The target is imidazole glycerol phosphate synthase subunit HisH from the Terrabacteria group, possibly just one domain of it. The site is a patch of strands and nearby loops, and the binder is a nanobody. All structures here are computed, and every statement about binding comes from judging those models rather than from measurement.

Target sequence: MCLAVPAKVVEIKDQLAAVELNGVRRAASLMLLPEAKLGDYVLVHAGFAMQIVEAEEAERIEALRAEMRGAPRTVEHIL

Starting nanobody: QVQLVESGGGLVQAGGSLRLSCAASERTYRVESMGWFRQAPGKEREFVAAIDLDDGSTDYADSVKGRFTISRDNNKNTISLQMNSLKPEDTAVYYCAAIAVAYDDDTFKMSMHWGQGTQVTVSS

The predicted pose of the binder on its target:
Amino acid sequence: MCLAVPAKVVEIKDQLAAVELNGVRRAASLMLLPEAKLGDYVLVHAGFAMQIVEAEEAERIEALRAEMRGAPRTVEHIL
Amino acid sequence: QVQLVESGGGLVQAGGSLRLSCAASERTYRVESMGWFRQAPGKEREFVAAIDLDDGSTDYADSVKGRFTISRDNNKNTISLQMNSLKPEDTAVYYCAAIAVAYDDDTFKMSMHWGQGTQVTVSS
């Protein structure tokens, strides 16, 4: 299952974004997604923003990720 | 500040292997992720591989999948790039990069840092 983490862009500085999920901030590089803007929801993988997604899709992905945290150690991959 | 030191570049024949290493020195910042980029003459810098230092997840450019492996050392702020089955098209300067963060008086700070680069040359 999905290795990408959905998060909201809350600050942009040069080619870095501060992204936020559930009140926790991380930095993500925008080098692979330079069109991202403040308020966008992005999928982050290995420290890089990979794709802009709609807020509803971000919520669905996070709900799935949260459900998987409660399951035995089984992970599915999203292609 | 975070400083990055690359090593392991060199000249190799096609089909050969090289291992690059990058060590990060830091005092107060936490390195969240590290990776490798490369730049061939006359081309733009391109992504090669990255690793999240918290959960160990990795990502690769399509052109290197199956041939290159990024890894981390748990006891050192060091990553390696094992490059197998090298091709002339892999010739480039390889740059280590790191994303570092800190909270300074409840303010989130973030920065990206680059090494000086190490030359990899693959002869045909």

Numbering runs sequentially along each chain and follows no antibody scheme. Each variant carries one mutation in the binder and is compared with the parent, the best design up to that point.

Q: What does M to D at position 110, in CDR3, do?

A: It is predicted to weaken binding greatly. The parent's M110 lies against target E11, L16, A17, A18 and A27, while the variant cannot be placed with confidence. Aspartate probably suits this mostly nonpolar patch poorly, being short and carrying the same charge as target E11.

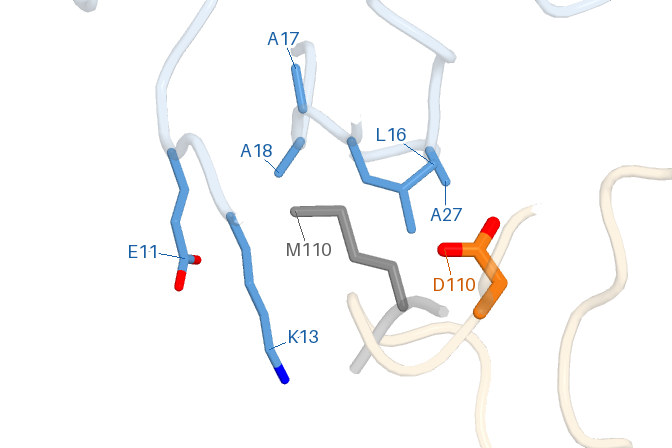
M to D at position 110, with the old side chain gray, the new one orange and target residues, including E11, L16 and A18, blue. Here and below, any dashes link polar atoms that lie close in one sampled model; some don't hold up in repeat predictions, and the text doesn't count them.

Q: How does S to A at position 111, also in CDR3, fare?

A: Predicted binding is essentially unchanged. Serine and alanine both just graze target L16, so the lost hydroxyl seems to contribute little. The parent stays.

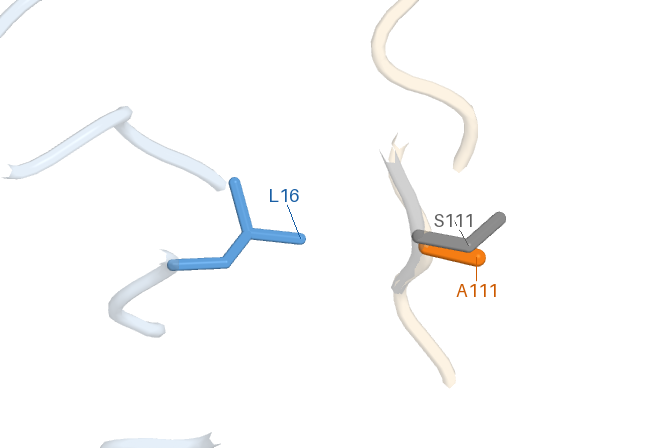
S to A at position 111, beside target L16.

Q: What follows from Y to T at position 103 of CDR3?

A: The predicted effect is about neutral, and the mutation is not kept. Tyrosine only brushes target R25, and threonine has no lasting contact with the target. The ring appears dispensable.

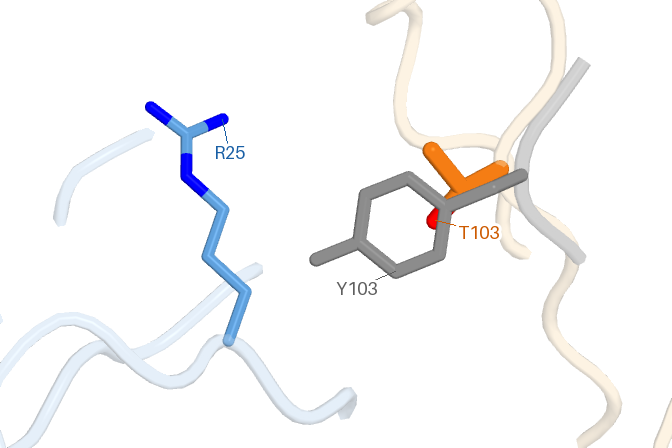
Y to T at position 103, with target R25.

Q: What about Y to W at position 29, in CDR1?

A: This is predicted to strengthen binding, and the variant becomes the parent. Neither ring stays in touch with the target, although binder I99 gains a contact with target A27. Tryptophan may act indirectly by settling the loops, but its own contacts do not explain the gain.

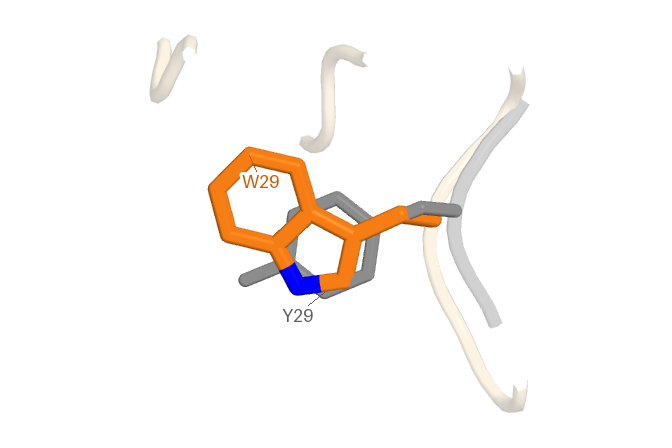
Y to W at position 29, with no target residue near enough to draw.

Q: How does the complex respond to F to W at position 108, in CDR3?

A: Predicted binding stays about level, so phenylalanine is retained. F108 rests against target A18, R25 and R26. Tryptophan keeps these partners and also reaches target A27. Either flat ring can plausibly cover the alanine and the long arginine side chains.

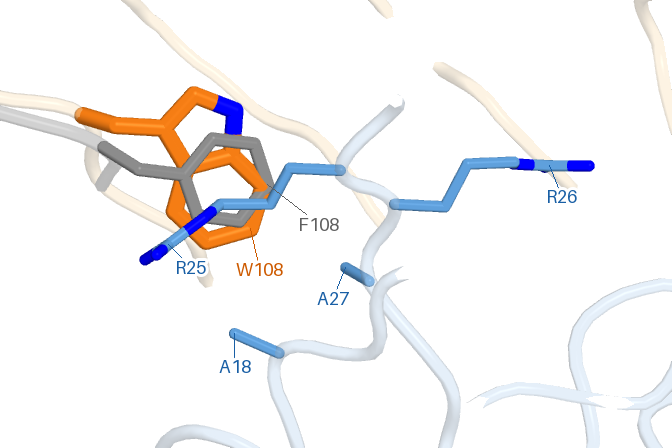
F to W at position 108, among target A18, R25, R26 and A27.

Q: What comes of I to Y at position 99 of CDR3?

A: The result is a large predicted loss. The parent's I99 nestles against target L16, A27 and S29, whereas the tyrosine variant has no reliable docked arrangement. The ring is probably too bulky for this space.

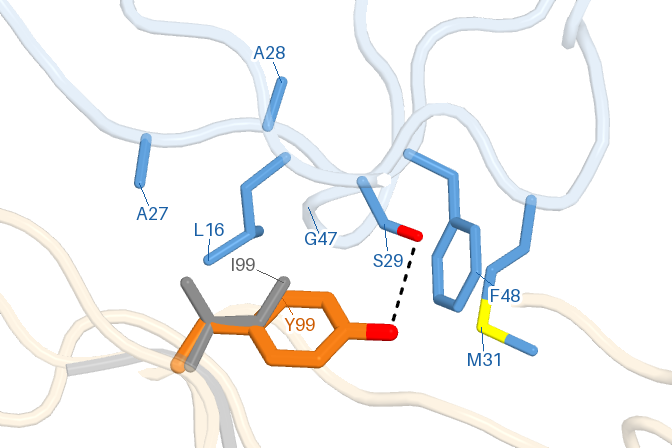
I to Y at position 99, near target L16, A27 and S29.

Q: And F to I at position 108?

A: Predicted binding is sharply reduced. Where phenylalanine sits firmly on target A18, R25 and R26, isoleucine only skims target E11, A18, R26 and A27. Binder Y103 gains a hydrogen bond to the backbone of target R25, but binder I99 loses target A27. Being nonpolar is apparently not enough at position 108.

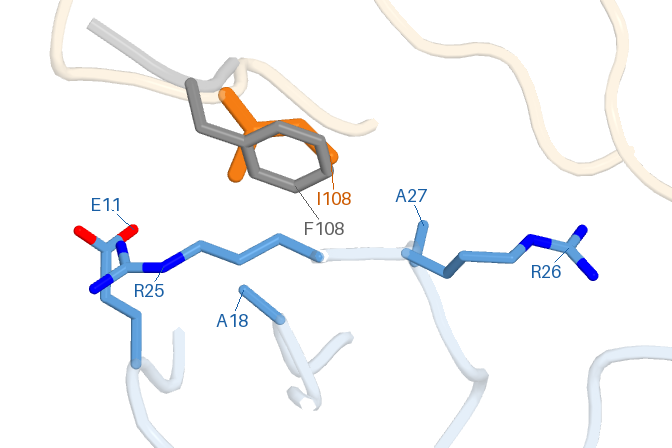
F to I at position 108, with target E11, A18, R25, R26 and A27.

Q: What happens with I to R at position 99?

A: It is predicted to destabilize the complex severely. Isoleucine's fit against target L16, A27 and S29 gives way to an uncertain placement of the binder. Like tyrosine, arginine may need more room than there is, and it also brings a charge.

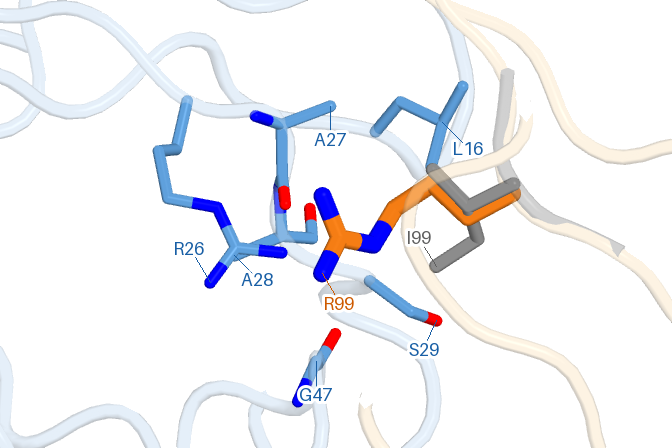
I to R at position 99, the variant laid onto the parent's pose near target L16, A27 and S29.

Q: Where does F to R at position 108 lead?

A: The predicted effect is strongly negative. Arginine makes only glancing contact with target R25, R26 and A27, and like charges may repel. The interface shifts, with new hydrogen bonds from binder S33 to the backbone of target A46 and from binder D59 to target H45. Meanwhile, binder F47 loses target F48 and binder M110 loses target E11. The new bonds evidently do not replace the ring.

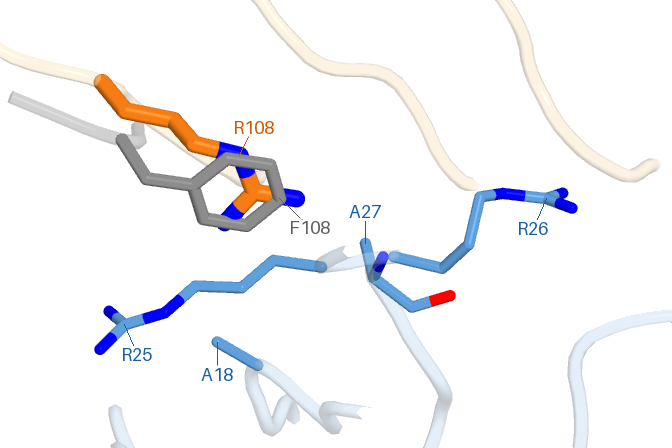
F to R at position 108, facing target A18, R25, R26 and A27.

Q: What is the effect of E to D at position 32, in CDR1?

A: It is predicted to weaken binding. E32 lies along target R26, forms a salt bridge with it and hydrogen-bonds to the backbone of target A27. Aspartate keeps the charge yet hardly meets either residue, although binder V101 picks up target A27. One carbon shorter, it probably lacks the reach.

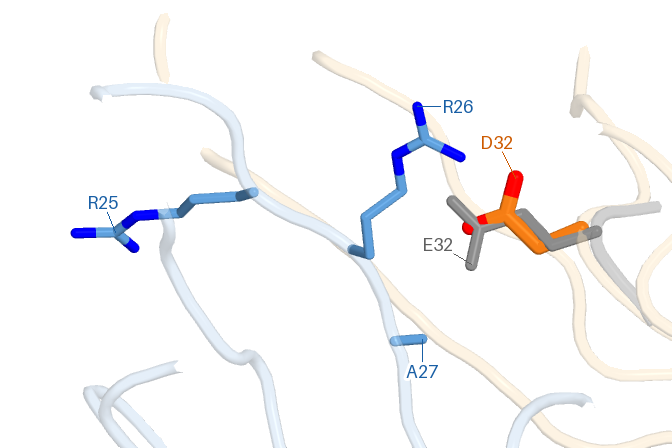
E to D at position 32, beside target R25, R26 and A27.

Q: How does E to W at position 32 turn out?

A: Predicted binding is greatly reduced, and no dependable pose emerges. Tryptophan cannot reproduce glutamate's salt bridge to target R26 or accept hydrogen bonds as it does. Together with aspartate, this suggests that both charge and length matter.

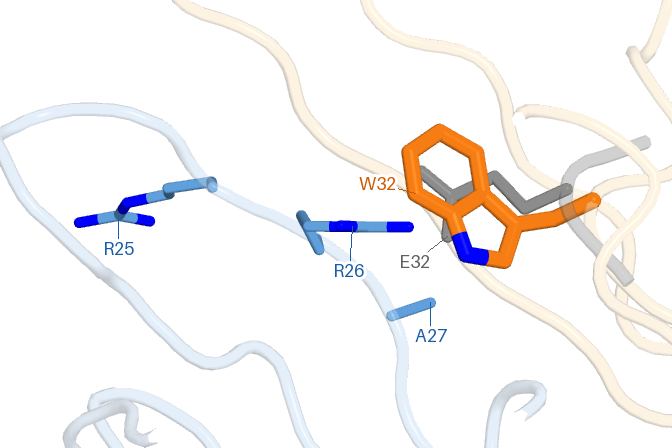
E to W at position 32, near target R25, R26 and A27.

Q: What does G in place of F at position 108 bring?

A: A large predicted loss follows. Lacking a side chain, glycine holds none of the ring's contacts with target A18, R25 and R26. The interface shifts much as it does with arginine, and binder I99 also loses target L16. The ring may help position the whole binder.

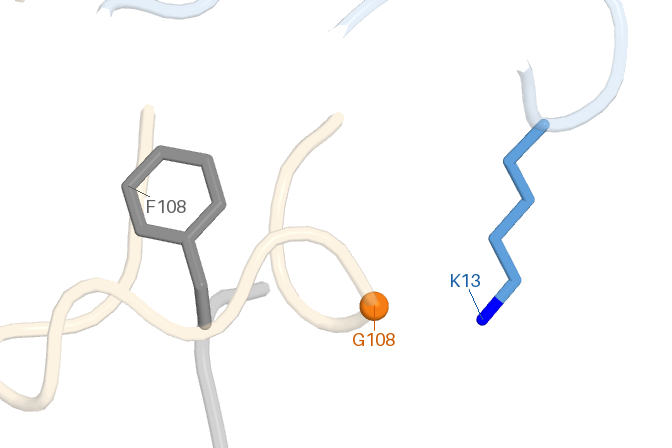
F to G at position 108, the parent laid onto the variant's pose, with target K13.

Q: How about F to V at position 108?

A: This is predicted to destabilize the complex heavily, leaving the binder's placement uncertain. Valine is small and branched, and like isoleucine it probably cannot span target A18, R25 and R26.

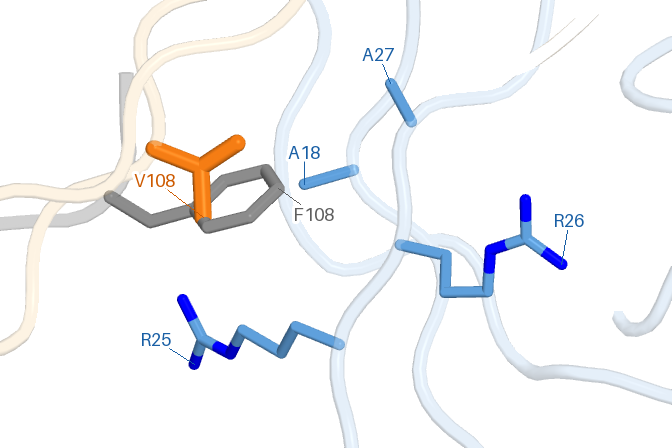
F to V at position 108, with target A18, R25, R26 and A27.

Q: What results from S to F at position 33 of CDR1?

A: The predicted effect is negative. Serine lightly touches target A46 and G47. Phenylalanine presses against both and against target R26, but binder I99 loses target A27. The added bulk may disturb neighboring contacts, so touching more of the target need not help.

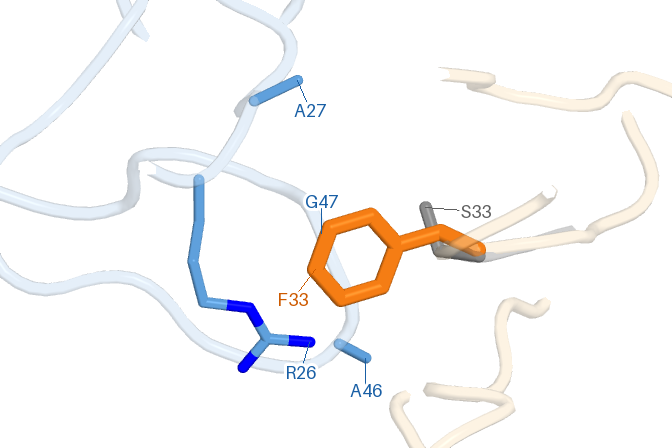
S to F at position 33, among target R26, A27, A46 and G47.

Q: What does F to N at position 108 do?

A: Predicted binding falls steeply. Asparagine, small and polar, keeps no stable hold on the target. Binder I99 gains target G47 and F48, but binder D54 loses its salt bridge to target R26, and binder F47 and M110 lose contacts too. Again, removing the ring seems to unsettle the wider interface.

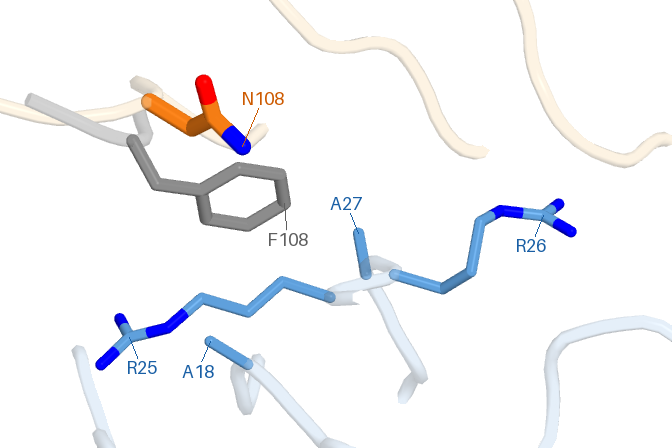
F to N at position 108, with target A18, R25, R26 and A27.

Q: How does S to L at position 33 compare with the parent?

A: It is predicted to weaken binding greatly. Serine's light touch on target A46 and G47 is replaced by a complex that cannot be modelled confidently. Crowding would account for both mutations here, though not for leucine faring worse than the larger phenylalanine.

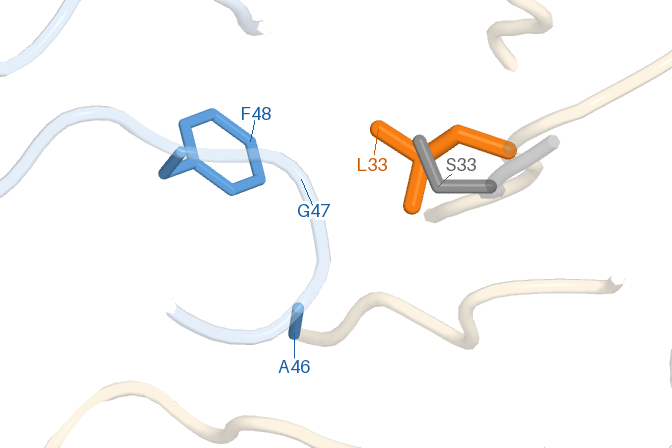
S to L at position 33, near target A46, G47 and F48.

Q: What happens with M to P at position 110?

A: The outcome is a large predicted loss. Proline keeps target L16 and A27 but gives up target E11, A17 and A18. Binder I99 and M112 both lose target L16, despite new contacts around target H45, G47 and F48. Proline restricts the backbone and, like aspartate, probably lacks methionine's flexible reach.

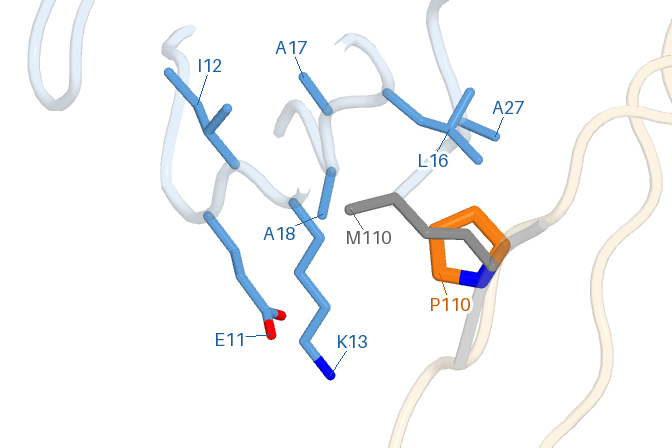
M to P at position 110, with target E11, L16, A17, A18 and A27.

Q: What about I to N at position 99?

A: Predicted binding is about the same, and the parent stands. Asparagine keeps target L16 and trades target A27 and S29 for a hydrogen bond to the backbone of target G47. Binder M110 gains target I12, while binder F47 loses target L32. Set beside tyrosine and arginine, this suggests size matters more here than polarity.

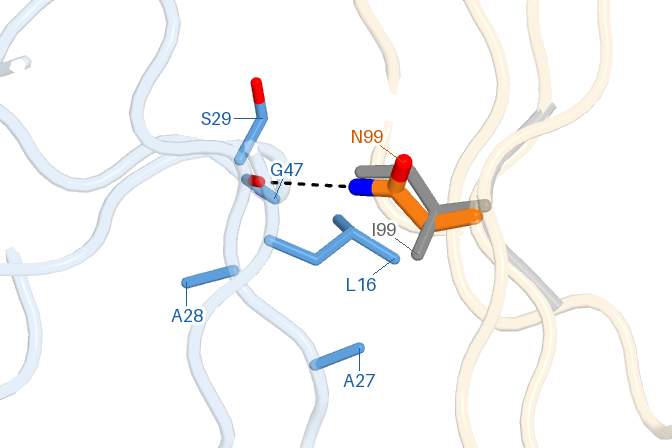
I to N at position 99, among target L16, A27, S29 and G47.

Q: How does D to T at position 59, in CDR2, fare?

A: Predicted binding is improved, and this variant becomes the parent. Aspartate lies against target H45 and M50. Threonine keeps only H45, and binder I99 gains target G47. An uncharged side chain may be easier to bury here, but the contacts alone do not settle the reason.

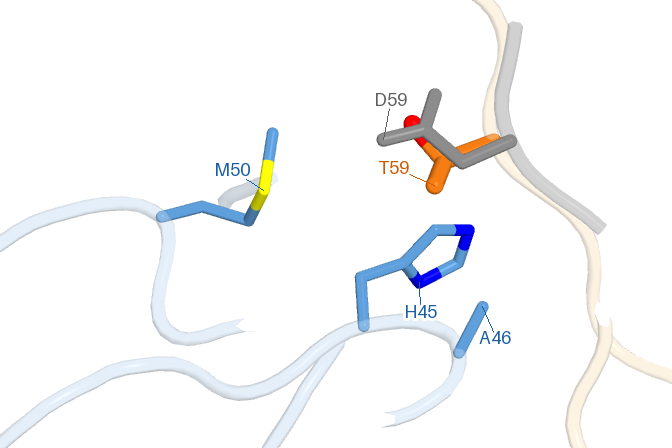
D to T at position 59, beside target H45, A46 and M50.

The best design overall combines Y to W at position 29 with D to T at position 59. It is predicted to bind far better than the starting nanobody, and its modelled interface is moderately confident.

Final nanobody: QVQLVESGGGLVQAGGSLRLSCAASERTWRVESMGWFRQAPGKEREFVAAIDLDDGSTTYADSVKGRFTISRDNNKNTISLQMNSLKPEDTAVYYCAAIAVAYDDDTFKMSMHWGQGTQVTVSS

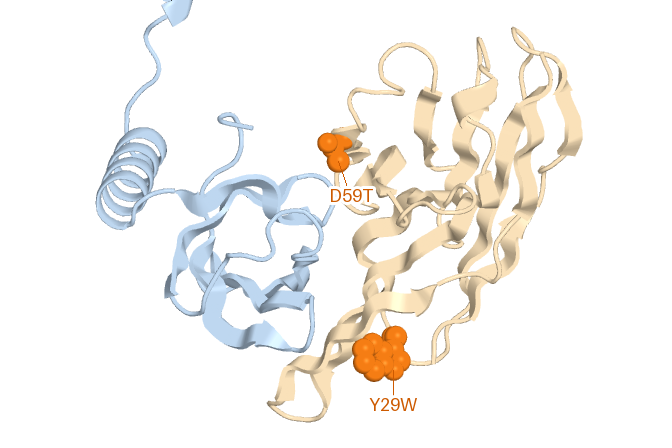
The final complex, with the target pale blue, the binder pale orange and the side chains that differ from the start as orange spheres.

Against this target, the predictions favor an aromatic ring at binder position 108 over target A18, R25 and R26, and a long, flexible, nonpolar methionine at 110 across target L16 to A18. They favor glutamate at 32 for target R26, which binder D52 and D54 also engage. Position 99 suits a compact side chain, isoleucine or asparagine, and position 33 a small serine. Tryptophan at 29 and threonine at 59 bring predicted gains, while 103 and 111 tolerate the mutations tried. Binder F37, F47, A50, M112 and W114 cover the nonpolar patch of target M31, L32 and F48, though none is varied here.

The predictions argue against removing the ring at 108, shortening or replacing the acid at 32, putting aspartate or proline at 110, and adding bulk at 33 or 99.